An antibody Fv against a RelE/ParE family toxin

Our target is a bacterial RelE/ParE family toxin from a type II toxin-antitoxin system: MRTHKLKILTSAQRELEEIALVHLGLVGPDSARNITDKSLESLERLKTFPLSGSIPRDRVIREAGYRYVISGKYIGVYRLIGNTVFVYHIVHGATDYPRLLKDLENTPE

Our starting binder is an antibody Fv: VH: EVQLVQSGAEVKKPGSSVKVSCKASGGTSSIPAISWVRQAPGQGLEWMGGIDTYRGTTNYAQKFQGRVTITADESTSTAYMELSSLRSEDTAVYYCARPLFYYGFSLYSWGQGTLVTVSS VL: NFMLTQPHSVSESPGKTVTISCTRSSGSISSSYVYWYQQRPGSAPTTVIWRSSIDMSGVPDRFSGSIDSSSNSASLTISGLKTEDEADYYCQSHDKSLNTLVFGGGTKLTVL

Co-folded model of the target and the binder:
């Protein structure tokens, strides 16, 4: 049985840290733990089922191979490249993440 | 991101105590969890203990039980480690570290380290 | 109340692959996550593998972590070795029964 590597990119890690800080400040440490654990659990399942995420409606993002998983109010946006699941963003579900991904493609790092 | 800045190097005599500080900056809240790890010259990493500030609990490695005290001052976002009855074997670099996502005892961000030299 | 055992040193040539093992003495390696740290001389450790197999940001893709339940061990694998990978490497896990952290003894990686 093959498992894939999971790599959380800098952008996604920073976004999840910001989410944790907001929950820590507004609610408390248990909320920060709960939201980060739930988000990471949904992403860790992709190591076994990398194609189980939802397909975006935005055509450009869909054709580039992006998918997403939902964890409560948040989504994790990822792409499978080779044997590695790359997580690009972890954001609130209302976020215009297609714009963030298009900006990444047009702004080299 | 929360960054950890430690107090400066110290030279101590055997039998005395040392108290090392670890100040968190760059965050908007107190430090929910901090671990202390030491490294003697040429040796590996050794966990000493940690504090969970929201539960108000501390845990110590058995080797240091009775000699180490870990505390936190949430008003200043500063954690402290005090090691008493110092011996030459306590000469080491002392690190503080925090978990990723601000809970638990995984060690994601590390302070710069504090050299404590115990010499007769 | 367990120990994590690592080889004291490993060496390998640039471009090759090395694996550093981390064997747990009692209880299952899978009962807690395993973290891997890299420490270069004169520097604080940095995290290279989080929760057994998650690569952290800023870590080259050639670093990977795995768990082998049959040997009761975790492994850090570095492919395409570079001279900059020369460092000390530590595994670490959580002892749930004592609520303490346990480090492996460390492995010095030399790139010849």

The site spans helices and strands. The heavy chain faces helical residues such as target L16, E17, R33 and T36, while the light chain lies along the strand from target K5 to I8 and reaches helical L40, E44 and K47. Binder residues are marked heavy or light and numbered sequentially along each chain.

All structures and binding outcomes here are computational estimates, and none has been measured. Each step mutates the best design so far, which we call the template, and is compared with it.

1. We begin with heavy S29V in CDR-H1 and light D55P in CDR-L2, and predicted affinity is lower. In the template, heavy S29 has no stable contact, while light D55 rests against target K7 and forms a backbone hydrogen bond with L6. Proline lacks an amide hydrogen and could disrupt that strand pairing. However, the variant cannot be placed reliably on the target, and neither mutation is tested alone.

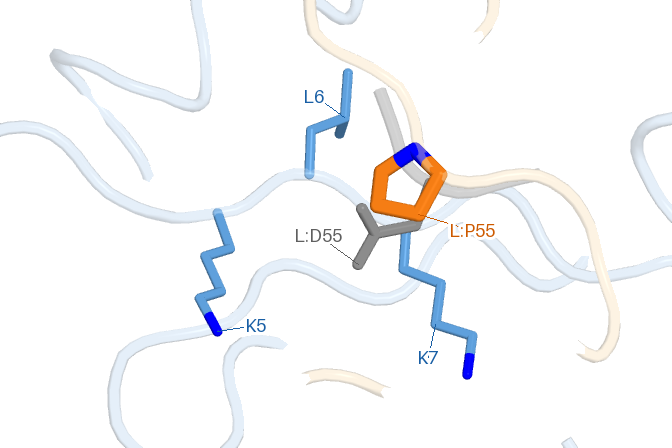
Light D55P is shown with target K5, L6 and K7, with the old side chain gray, the new one orange and target residues blue. The close-ups each come from a single predicted structure, whose polar contacts are dashed; only those that persist from model to model count as bonds in the text.

2. Heavy S29L with light I54V, in CDR-L2, leaves predicted affinity about the same. The leucine reaches target L21, and the smaller valine keeps the isoleucine's contacts with target L6, I8 and E44. Other contacts appear, including a salt bridge from light R51 to target E44, but a busier interface need not be a better one. We keep the template.

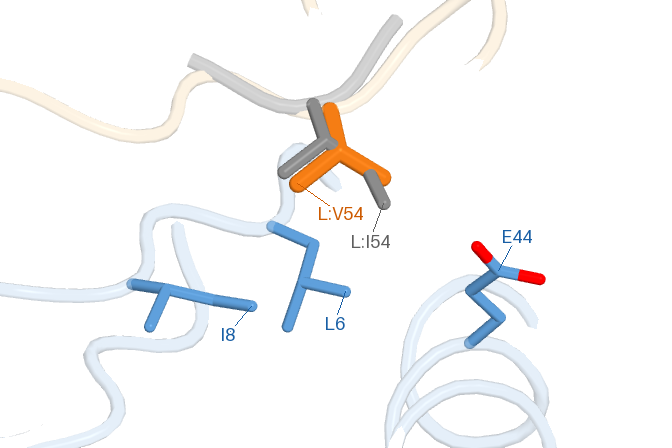
Light I54V is shown beside target L6, I8 and E44.

3. Next comes heavy F101N in CDR-H3, and predicted affinity is essentially unchanged. The phenylalanine lies against target L16, E17 and T36, whereas the asparagine meets R33 and T36. Heavy Y103 loses its hydrogen bond to target T36, while the light chain gains contacts with target I8, Q13 and E44. The ring appears dispensable, though the mutation is not carried forward.

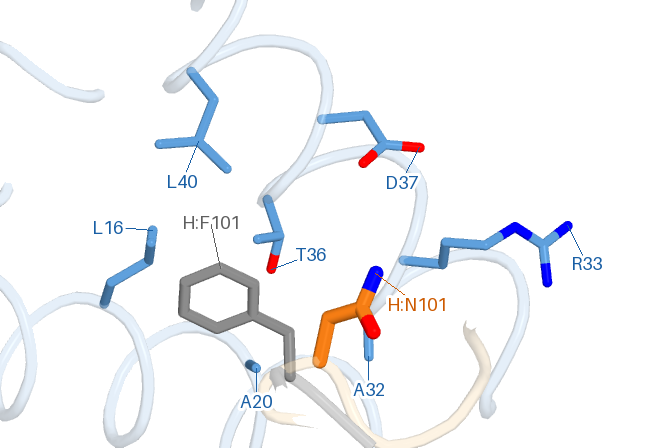
Heavy F101N appears among target residues including L16, R33 and T36.

4. With heavy Y54E in CDR-H2, predicted affinity is lower. The tyrosine sits against target P29, a typical pairing of an aromatic ring with proline. A charged glutamate is probably a poor substitute on that surface, although the variant's pose is too uncertain to tell us more.

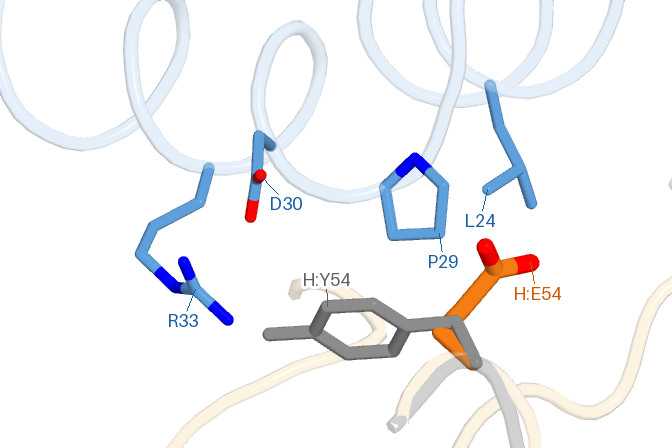
Heavy Y54E is overlaid on the template's pose, near target L24, P29, D30 and R33.

5. Light S53Y, in CDR-L2, makes little difference to predicted affinity. The serine hydrogen-bonds to target K47; the tyrosine leans on that lysine and makes a hydrogen bond involving the backbone. One arrangement seems about as useful as the other, and serine stays.

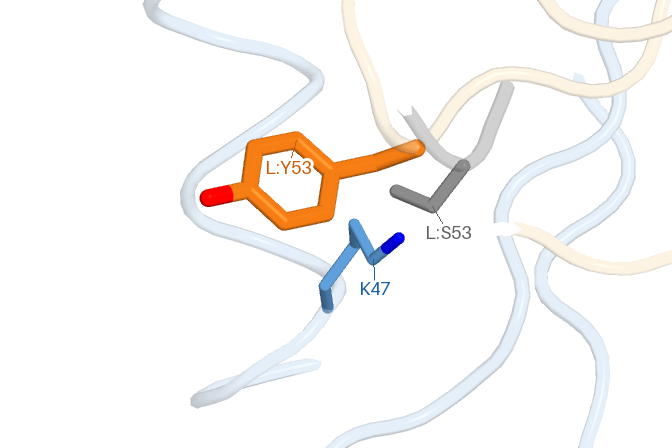
Light S53Y is drawn with target K47.

6. Now heavy F101N is paired with light M56N in CDR-L2, and predicted affinity is lower. Heavy F101 normally covers target L16, E17 and T36, while light M56 only grazes target K7 and Q13. We have no dependable pose for the variant. Since heavy F101N alone is neutral, suspicion falls on light M56N or on the combination.

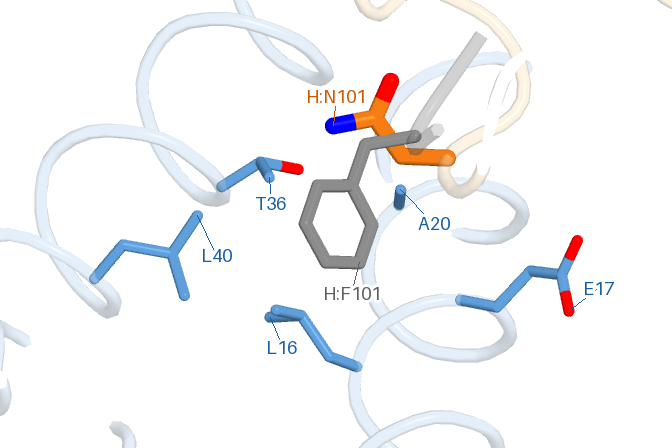
Heavy F101N is shown with target L16, E17, A20, T36 and L40.

7. For light D55N, predicted affinity holds roughly level. The aspartate's backbone bond to target L6 and packing against K7 give way to glancing contact with L6, K7 and I8, while light R51 gains a salt bridge to target E44. Removing the charge apparently achieves little by itself, and the template stands.

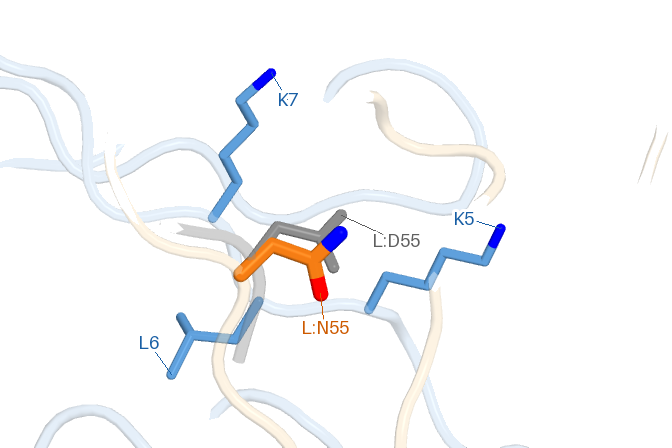
Light D55N appears alongside target K5, L6 and K7.

8. Heavy Y102F and Y103W, neighbours in CDR-H3, together give much the same predicted affinity. Heavy position 102 loses its contact with target L21. The tryptophan lies against target R33 and T36 but lacks the tyrosine's hydrogen bonds to T36 and D37, and light F63 gains a backbone hydrogen bond to target K5. Gains and losses may cancel, and we retain both tyrosines.

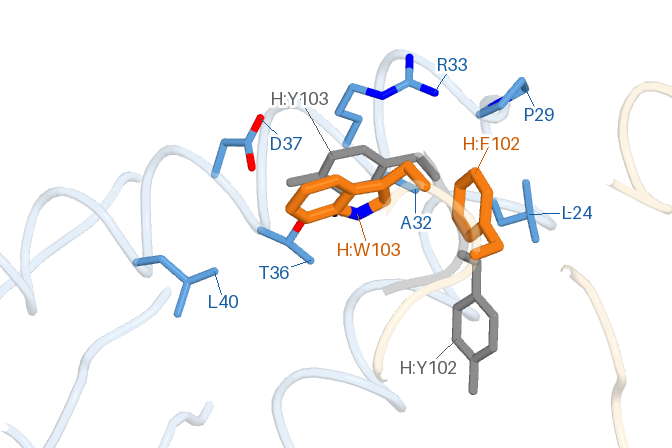
Heavy Y102F and Y103W are shown with target residues including L24, R33, T36 and D37.

9. With heavy Y108H, at the end of CDR-H3, predicted affinity is higher. The tyrosine hydrogen-bonds to target Q13, which the histidine hardly reaches, so the local contacts do not explain the result. The benefit may be indirect: heavy T28 now meets target L21, heavy Y102 meets target E17, and light R51 forms a salt bridge with target E44. This variant becomes the template.

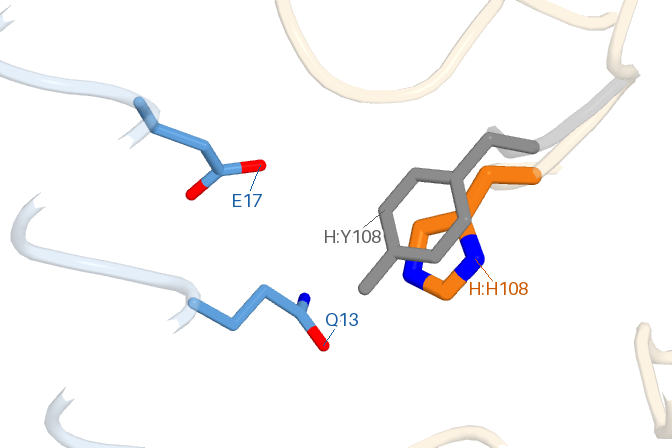
Heavy Y108H is drawn near target Q13 and E17.

10. Light S53Q gives lower predicted affinity. Like serine, the glutamine hydrogen-bonds to target K47, and it adds a backbone bond there, so nothing local accounts for the drop. Among changes farther away, heavy Y102 trades target E17 for L24, and heavy P32 loses target L24. The cause remains unclear.

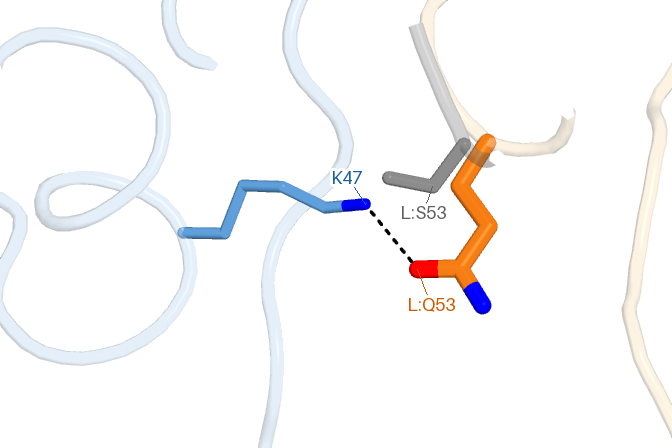
Light S53Q is shown next to target K47.

11. When we make heavy F101W, predicted affinity is lower. The tryptophan keeps the phenylalanine's contacts with target L16, E17 and T36 and extends to L40. Its neighbour, heavy Y102, shifts from target E17 and L21 to L24, P29 and A32, and heavy P32 loses target L24. The larger ring may push the loop into a less favorable fit.

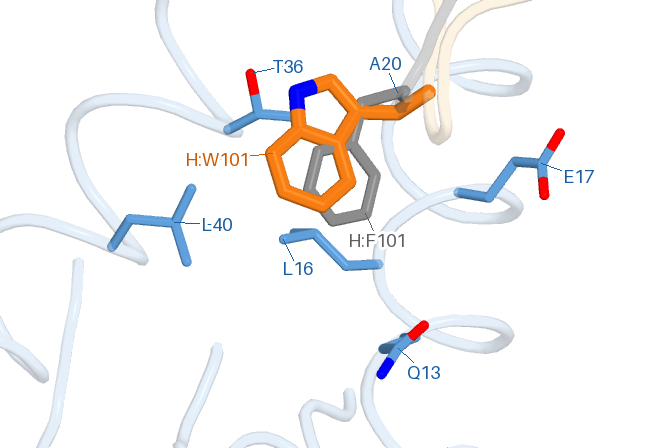
Heavy F101W appears with target residues including L16, E17, T36 and L40.

12. Light M56T lowers predicted affinity. Methionine and threonine both merely brush target K7 and Q13, so the contacts offer no explanation. Together with step 6, this suggests that short polar side chains suit this position less well than methionine.

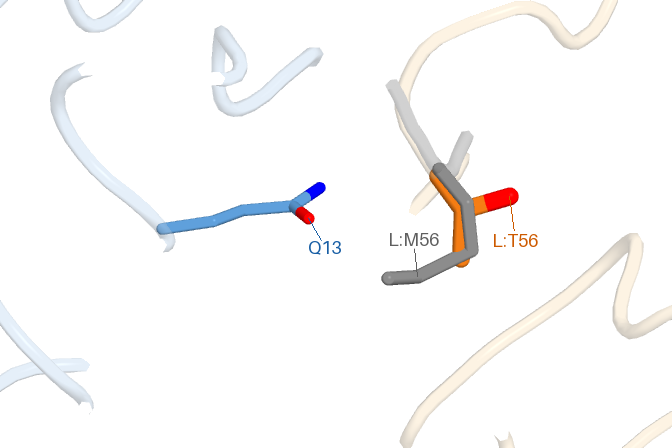
Light M56T is drawn with target Q13.

13. With light D55L, predicted affinity is much higher. In the current template, the aspartate has a salt bridge to target K5 and a backbone bond to L6. Leucine gives up the salt bridge, lies against target K5 and K7, and pairs its backbone with both L6 and I8. Lysine has a long hydrocarbon stem, and covering those stems plausibly steadies the strand pairing in a way that asparagine does not. Some contacts elsewhere are lost, including heavy Y102 with target E17, but we carry the leucine forward.

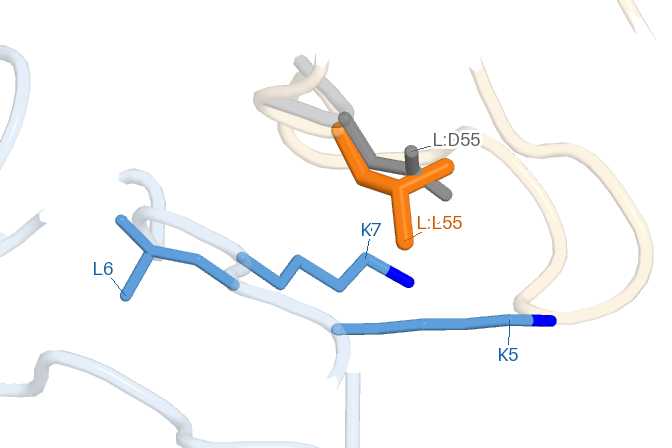
Light D55L is shown beside target K5, L6 and K7.

14. Heavy F101I and F105E, both in CDR-H3, together give higher predicted affinity. The isoleucine keeps target L16 and T36 while releasing Q13 and E17. The glutamate turns a packing contact with target R33 into a salt bridge. Heavy Y103 also gains a hydrogen bond to target T36, and light W50 gains contact with target I8 and L16. Compact packing and charge pairing may both help, but we cannot separate them. Both mutations are kept.

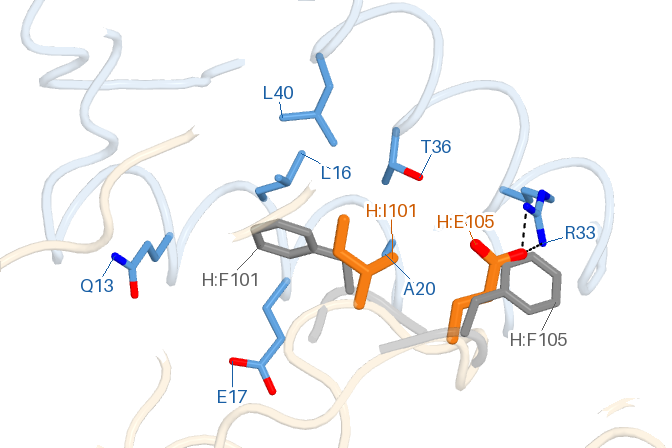
Heavy F101I and F105E appear with target residues including L16, R33 and T36.

The best design carries heavy F101I, F105E and Y108H with light D55L, and its predicted affinity is much higher than that of the start: VH: EVQLVQSGAEVKKPGSSVKVSCKASGGTSSIPAISWVRQAPGQGLEWMGGIDTYRGTTNYAQKFQGRVTITADESTSTAYMELSSLRSEDTAVYYCARPLIYYGESLHSWGQGTLVTVSS VL: NFMLTQPHSVSESPGKTVTISCTRSSGSISSSYVYWYQQRPGSAPTTVIWRSSILMSGVPDRFSGSIDSSSNSASLTISGLKTEDEADYYCQSHDKSLNTLVFGGGTKLTVL

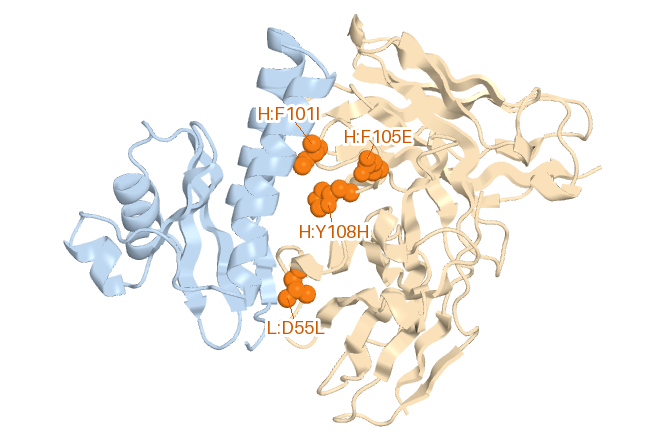
The final complex shows the target in pale blue and the binder in pale orange, with side chains that differ from the start as orange spheres.

So what does this target want? Along its strand, the predictions favor backbone pairing from light positions 55 and 57 to target L6 and I8, with leucine at light 55 covering target K5 and K7. Light W50 and I54 supply nonpolar packing nearby, and light R51 supplies a positive charge for target D37 and E44.

On the helices, they favor heavy R98 opposite target E17, tyrosines at heavy 54, 102 and 103, and a compact hydrophobic residue at heavy 101 combined with glutamate at heavy 105 facing target R33. Other aromatics are tolerated at heavy 102 and 103, and histidine is preferred to tyrosine at heavy 108.

The predictions argue against glutamate at heavy 54, tryptophan at heavy 101, glutamine at light 53, short polar residues at light 56 and, probably, proline at light 55, where the backbone pairs with the target.